# Fitting a helical minibinder to a DUF6036 protein

One tyrosine, on a helix of the target, meets both contact helices of our starting binder at once. Around it lie other aromatic rings and a rim of charged side chains. The target is a DUF6036 domain-containing protein from the Patescibacteria group.

Here is its sequence: MEFYNDLITRESFTYLQSMRKKYDFILIGGWAVYLYSKSLKSKDIDIIIDYDVLAKIKETDEVLKNERLNKYEINAGHFDVDIYLPYFSRVGIEVEEIKKFTVGKEGFIVPALEILFLMKLFAWHNRRGSAKGQKDELDIMSLAILPEFDWKKYLELISKFSFSQFNEEFIALLKNTRSVKELGVNEQGMSKIRKNIMMSLEK

And here is our starting minibinder, 85 residues long: QDVDLSGMSREELLALLDRVMDELYALSRELRALDAAQAEVDQMDEDDPYARARSREIRGAKARVRSAISDLPDLPVEIHAALRQ

Predicted structure:
């Protein structure tokens, strides 16, 4: 089951592949989540770049500055490319810190799994109740159920970045989620997942 | 800021870029320090007059820092564009 229209997500991913061939960037957000989970495709493209890369992008694309959200944007019609820069943008963790914890995945550079998870918790906190916030909850759950998710490393990062409030919100999400149809998780499956994660958070 | 980049040498552009990036970094650090200060105030009794006064000061300072951060990133982009020519 997909959260977004399949034609839009195909257009978005095709656009993302063309960008990968032209520019150096760190892929974040829903597409980065999809590369780990293979669960739910994304609509918007979210990337971290350096200032020289933005200068290069502006040679061929109209880039708009979003001063309120501290980002730049390309409007690609049915989706946006959101552009985040060091020292200017806030994505939960300083961009400079994220750069220290990246991995290669399917030809893209993405944050380490647990770093990406913290970034999703931050985004979710700021937009709960919206359609994007609902997608965030699904993305959070899709990462949390991955067998390679390292809960010890997660707790270390929560402490390092002072994310205890976001951890409490995640625990509340676990307790309030009966099932996740979009991930094929029924109530029995969710009960097992919740128990396993809660046990891991207590270690 | 409206800085005229035409006529600058490569060396002058690189020096300006260094200064602008240093300023962005300094503003970013200041914003983090203000967030930490607010977190300390948030642990106090919200009816404490000191806490209220301090929170107002922090909000004002954060607004000024955010405005400075918001205006500044266009300049390093323009400098890099000039260096690519």

That tyrosine is the target's Tyr51. Binder helix 1 covers it together with Tyr87 and runs on toward Arg90 and Glu94. Binder helix 2 passes over the target's Phe88, Lys65 and Tyr72, then follows the helix that carries Tyr51.

Every structure and binding effect here is a computed prediction, with nothing measured. Each variant is made from the best design so far, which we call the reference, and compared with it.

## Along helix 2

We begin with S70N+H80N. The binder's Ser70 makes a backbone hydrogen bond to target Lys65, while its His80 rests against target Tyr51 and Asp52. The variant ranks worse. The new Asn70 keeps the backbone bond and adds contacts with the target's Glu67 and Asn70, but binder Asn80 reaches only Asp52. Losing a ring against Tyr51 may be the cost, though we cannot separate the two substitutions.

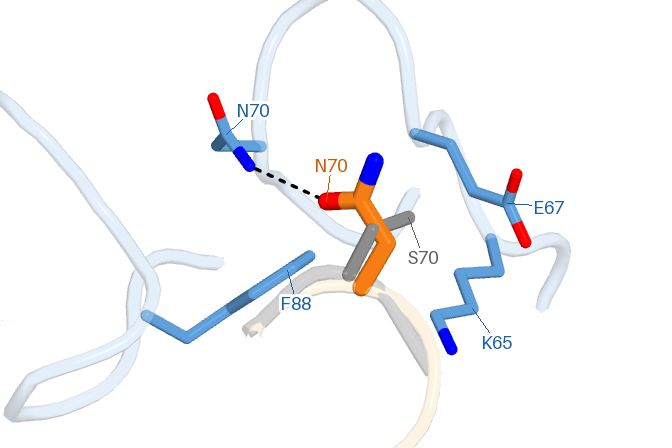
S70N near target Lys65, Glu67 and Asn70, with the old side chain gray, the new one orange and target residues blue. Each close-up shows one of several predicted models, with close polar atoms joined by dashes; a bond that most other predictions lack is treated as absent in the text.

Next comes S70L+P73R. Besides Ser70, this replaces a proline nestled among the target's Tyr51, Tyr72 and Phe88. The result is a far poorer predicted binder, with no reliable placement on the target. A long, charged arginine plausibly fits badly where a compact ring sat, although the leucine could contribute.

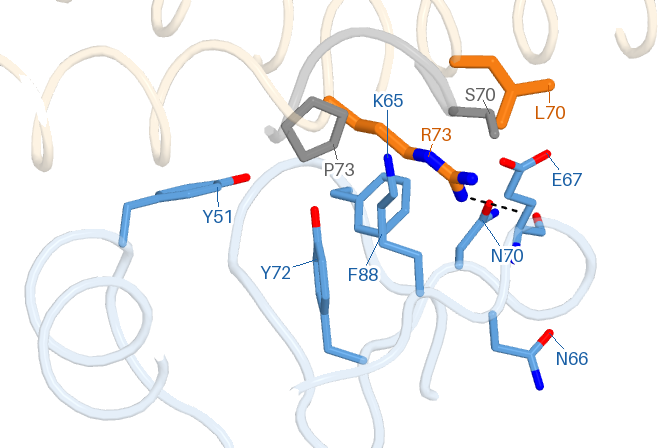
S70L+P73R, with target Tyr51, Lys65, Tyr72 and Phe88.

Farther along, P76R+V77L changes the binder's Pro76, which lies on target Tyr51, and Val77, which meets target Leu54 and Ala55. This pair is predicted to impair binding severely. The modelled complex is too uncertain to read, but both replacements are larger, and this nonpolar patch may lack room for them.

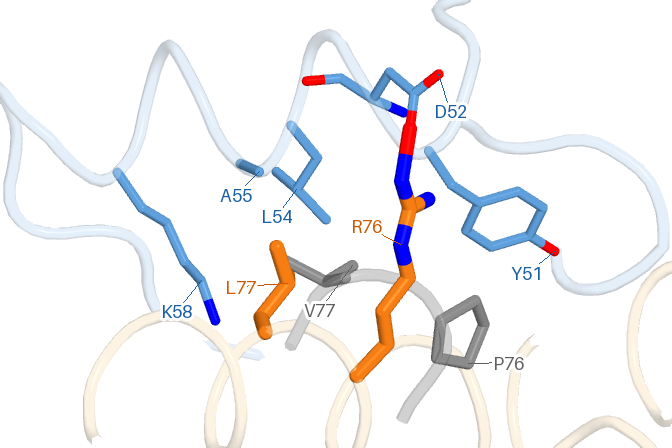
P76R+V77L beside target Tyr51, Leu54 and Ala55.

P73R+R84Q combines the change in the aromatic cluster with one at binder Arg84, which leans on target Lys56 and forms a salt bridge with Glu59. It ranks far worse, again without a trustworthy bound arrangement. Suspicion falls on P73R, now shared by two large losses, though neither isolates it.

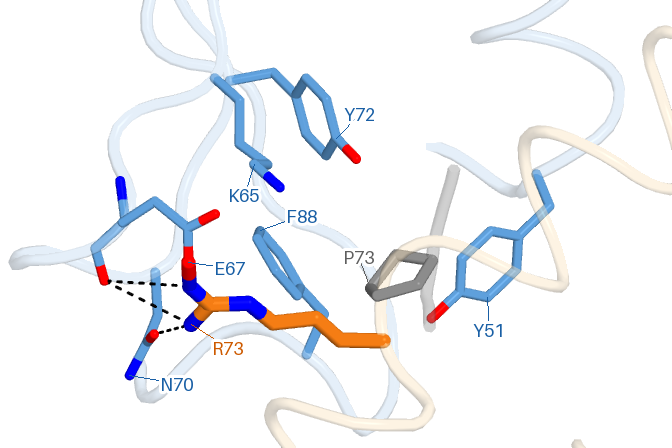
P73R among target Tyr51, Tyr72 and Phe88.

What about position 84 alone? R84G removes the side chain that reaches target Lys56 and Glu59. Predicted binding is essentially unchanged, so the starting design remains our reference. Glycine makes no lasting contact, which suggests that this salt bridge is dispensable.

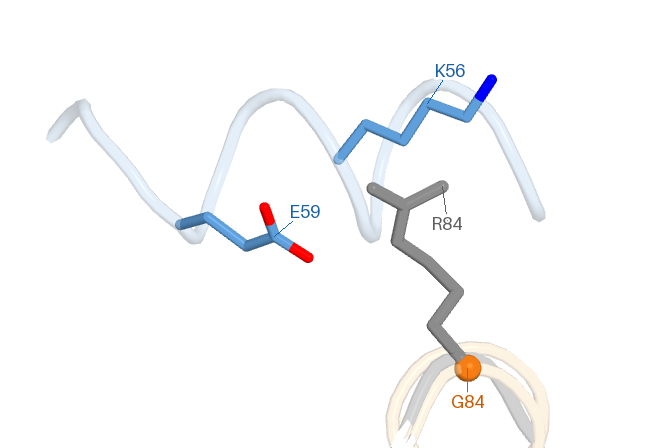
R84G opposite target Lys56 and Glu59.

## The target's Tyr87 loop and neighbouring strands

Over on helix 1, Y25R replaces a binder tyrosine that lies against target Tyr87. This variant is expected to be a stronger binder, and it becomes the reference. Arg25 still lies against that ring. Elsewhere, binder Ser28 gains a hydrogen bond to target Glu96, and binder Arg32 loses its packing against Glu94. Arginine can cover an aromatic face, and its charge may also suit the nearby target glutamates.

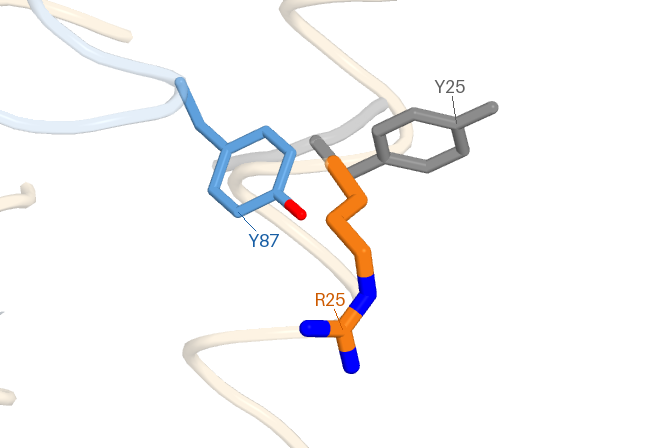
Y25R against target Tyr87.

From there, R25M+S70A alters both that arginine on target Tyr87 and the serine bonded to target Lys65. We get a poorer predicted binder. Met25 still contacts Tyr87, while Ala70 keeps the backbone bond and adds a contact with target Glu67. The contacts do not explain the drop; the missing charge at position 25 is one candidate.

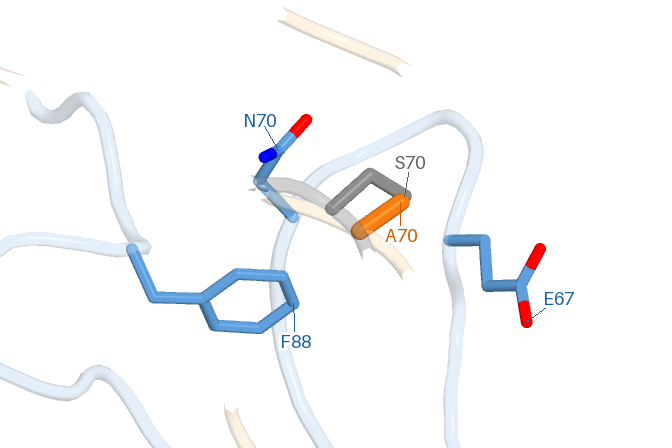
S70A near target Glu67, Asn70 and Phe88.

Now consider D74R. The binder's Asp74 sits against target Lys65, forms a salt bridge with it, and hydrogen bonds to target Tyr72. Reversing the charge is predicted to impair binding. Arg74 loses those interactions and only grazes Tyr72, and new contacts elsewhere do not compensate. A short carboxylate seems well matched to this pairing of a lysine and a tyrosine.

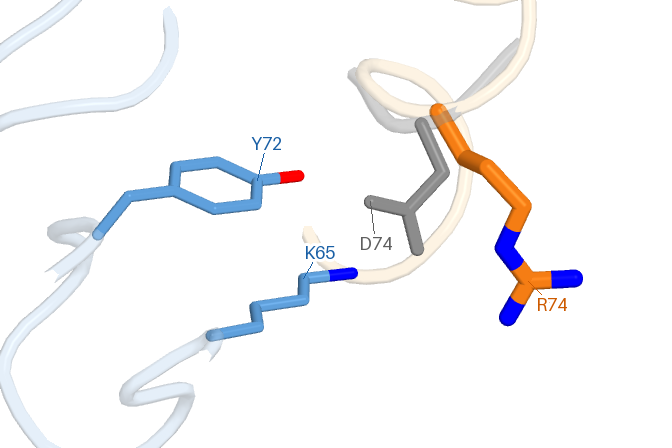
D74R beside target Lys65 and Tyr72.

R25E+H80I reverses the charge next to target Tyr87 and replaces the histidine on target Tyr51 and Asp52. The variant is expected to be a much weaker binder. Yet both positions keep their partners, and Ile80 adds target Ala55. Glu25 may be repelled by the target's acidic loop, but the lost histidine could matter too, as could binder Arg84 bringing its charge close to target Lys56.

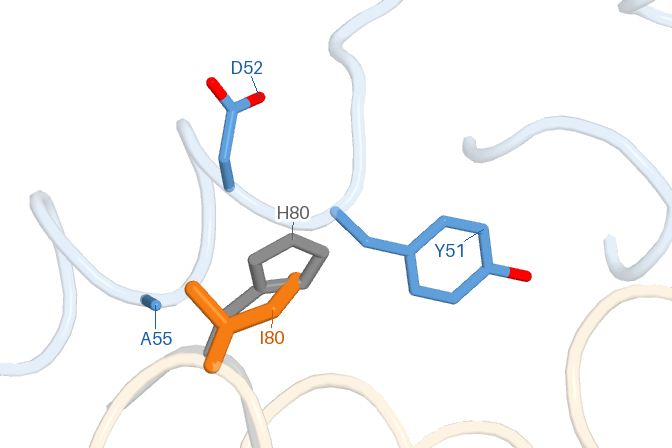
H80I with target Tyr51, Asp52 and Ala55.

## The charged rim

D35E lengthens the binder aspartate that forms a salt bridge with target Arg90. It ranks about level with the reference and is not kept. Glu35 makes the same bridge, so either length of acid appears to serve.

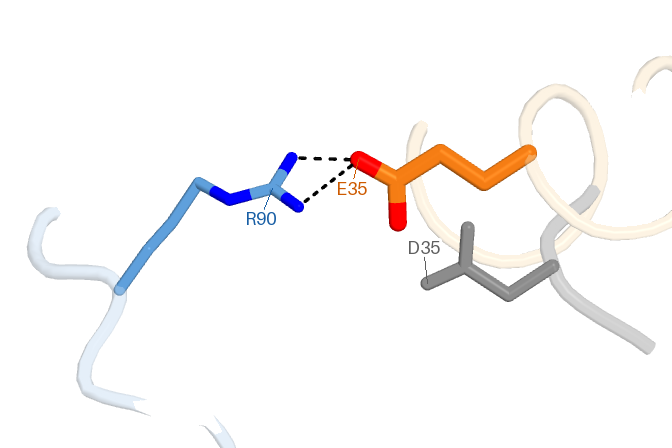
D35E facing target Arg90.

With R32Y, we exchange a binder arginine that pairs with target Glu94 and Glu97. Predicted binding hardly moves, and Arg32 stays. The tyrosine settles against the target's Arg90, Ile93 and Glu94, while binder Arg25 picks up a salt bridge with Glu96. These gains may simply offset the lost ion pairs.

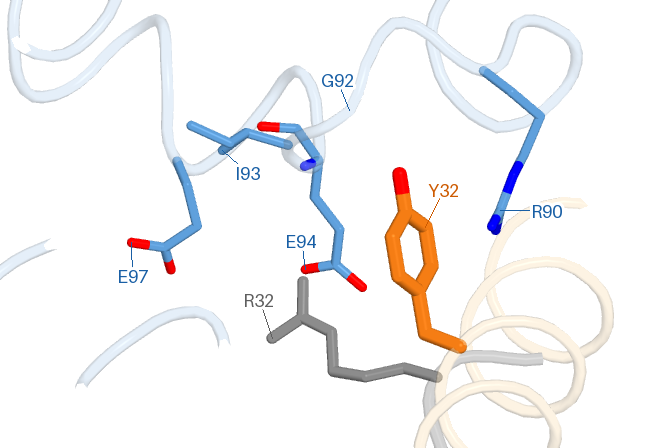
R32Y near target Arg90, Ile93, Glu94 and Glu97.

Its neighbour Leu31 touches target Arg90, and L31F makes that binder side chain aromatic. The variant is expected to bind about as well as the reference, which we retain. Phe31 meets the same arginine, apparently offering little that leucine does not.

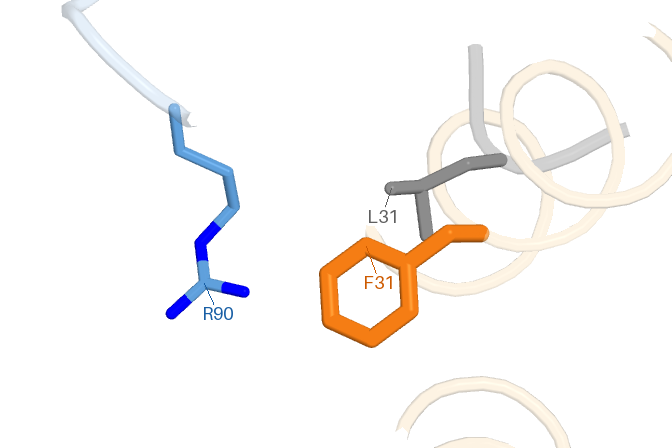
L31F next to target Arg90.

At the other end of the interface, R84V replaces the arginine that contacts target Lys56 and Glu59. This one ranks worse. Val84 only brushes Glu59, but glycine gave up the salt bridge without penalty in the starting design, so that loss is an unconvincing explanation. The cause may be a shift in the complex, which now puts binder Arg66 near the like charge of target Arg90.

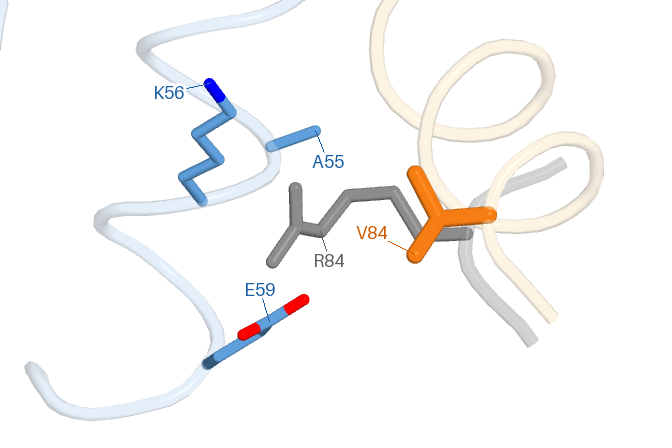
R84V by target Ala55, Lys56 and Glu59.

## Between the target's Asn70 and Arg90

L31F+R66Q changes the leucine on target Arg90 along with binder Arg66, which has no consistent partner in the reference. The pair is predicted to improve binding, and both substitutions enter the new reference. Phe31 stays against Arg90, while Gln66 hydrogen bonds to the target's Asn70 and Arg90. Since L31F alone was neutral, R66Q appears to make the difference, at least with Phe31 present. It probably helps by replacing a positive charge near Arg90 with an amide that can bond to it.

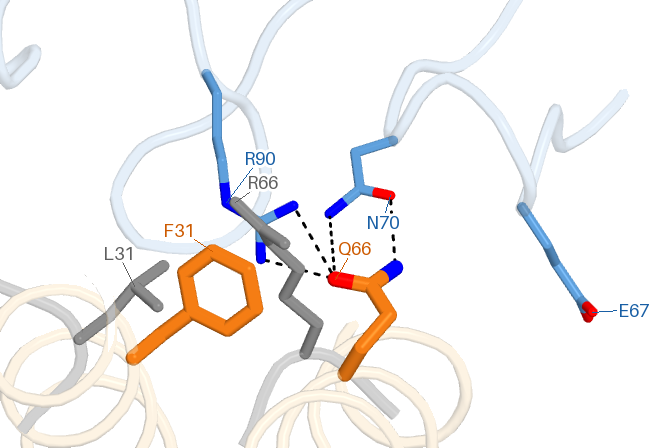
L31F+R66Q with target Glu67, Asn70 and Arg90.

In R25Y+S70H, the arginine on target Tyr87 reverts to tyrosine, and histidine replaces the serine now contacting target Lys65 and Glu67. The outcome is a poorer predicted binder. His70 keeps those contacts and adds hydrogen bonds to target Asn70 and the Glu67 backbone, while Tyr25 remains on Tyr87. Undoing Y25R is the likely cost, although the histidine's own effect is unknown.

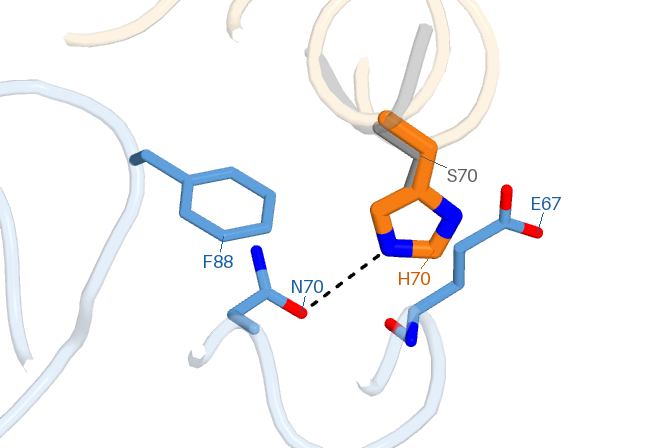
S70H near target Glu67, Asn70 and Phe88.

Q66E+A81V puts a charge on the residue bonded to target Asn70 and Arg90, and enlarges a binder alanine that scarcely reaches target Ala55. It is expected to be a weaker binder. Glu66 forms a salt bridge with Arg90 but loses the bond to Asn70, and Val81 makes fuller contact with Ala55. Either the lost hydrogen bond or the extra bulk could be responsible.

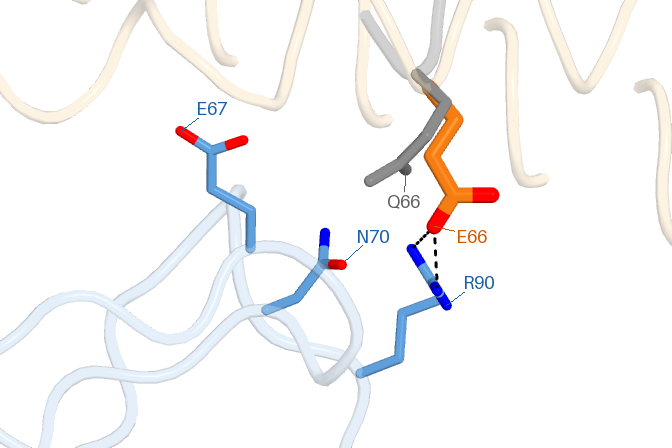
Q66E beside target Glu67, Asn70 and Arg90.

## The interface as a whole

The best design overall carries Y25R+L31F+R66Q. It ranks far better than the start, and its interface is predicted with confidence.

Its sequence is: QDVDLSGMSREELLALLDRVMDELRALSREFRALDAAQAEVDQMDEDDPYARARSREIRGAKARVQSAISDLPDLPVEIHAALRQ

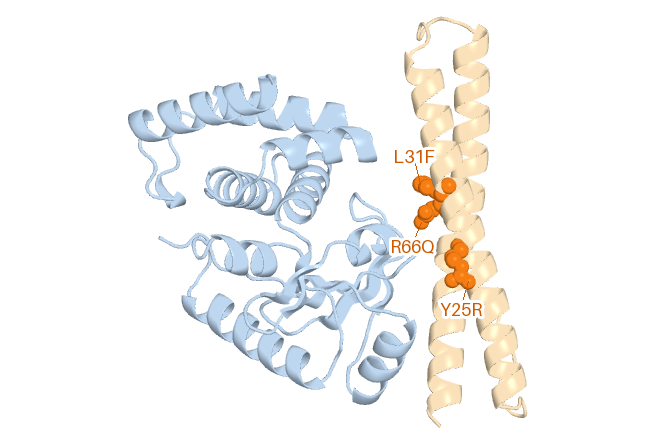
The whole final complex, with the target pale blue, the binder pale orange and the side chains changed by Y25R+L31F+R66Q as orange spheres.

So what does this target want? At the centre, the predictions favor nonpolar cover for its aromatic rings. The binder's Met21, Leu24 and Pro76 lie on Tyr51, Ile69 meets Phe88, and Pro73 meets both Phe88 and Tyr72. Alongside, binder Val77 covers target Leu54 and Ala55.

Around that centre, they favor three particular binder side chains: an arginine at 25 against target Tyr87, an aspartate at 74 for target Lys65 and Tyr72, and a neutral amide at 66 linking target Asn70 and Arg90. Binder Ser70 and His80 are sensible to keep, though the evidence comes only from paired substitutions. Positions 31, 32 and 35 each tolerate the one replacement tried, and position 84 accepts glycine but fares worse with valine.

The predictions argue against a positive charge at binder position 74. With less certainty about the individual culprit, they also argue against an acid at 25, arginine in place of Pro73 or Pro76, and added bulk at 77.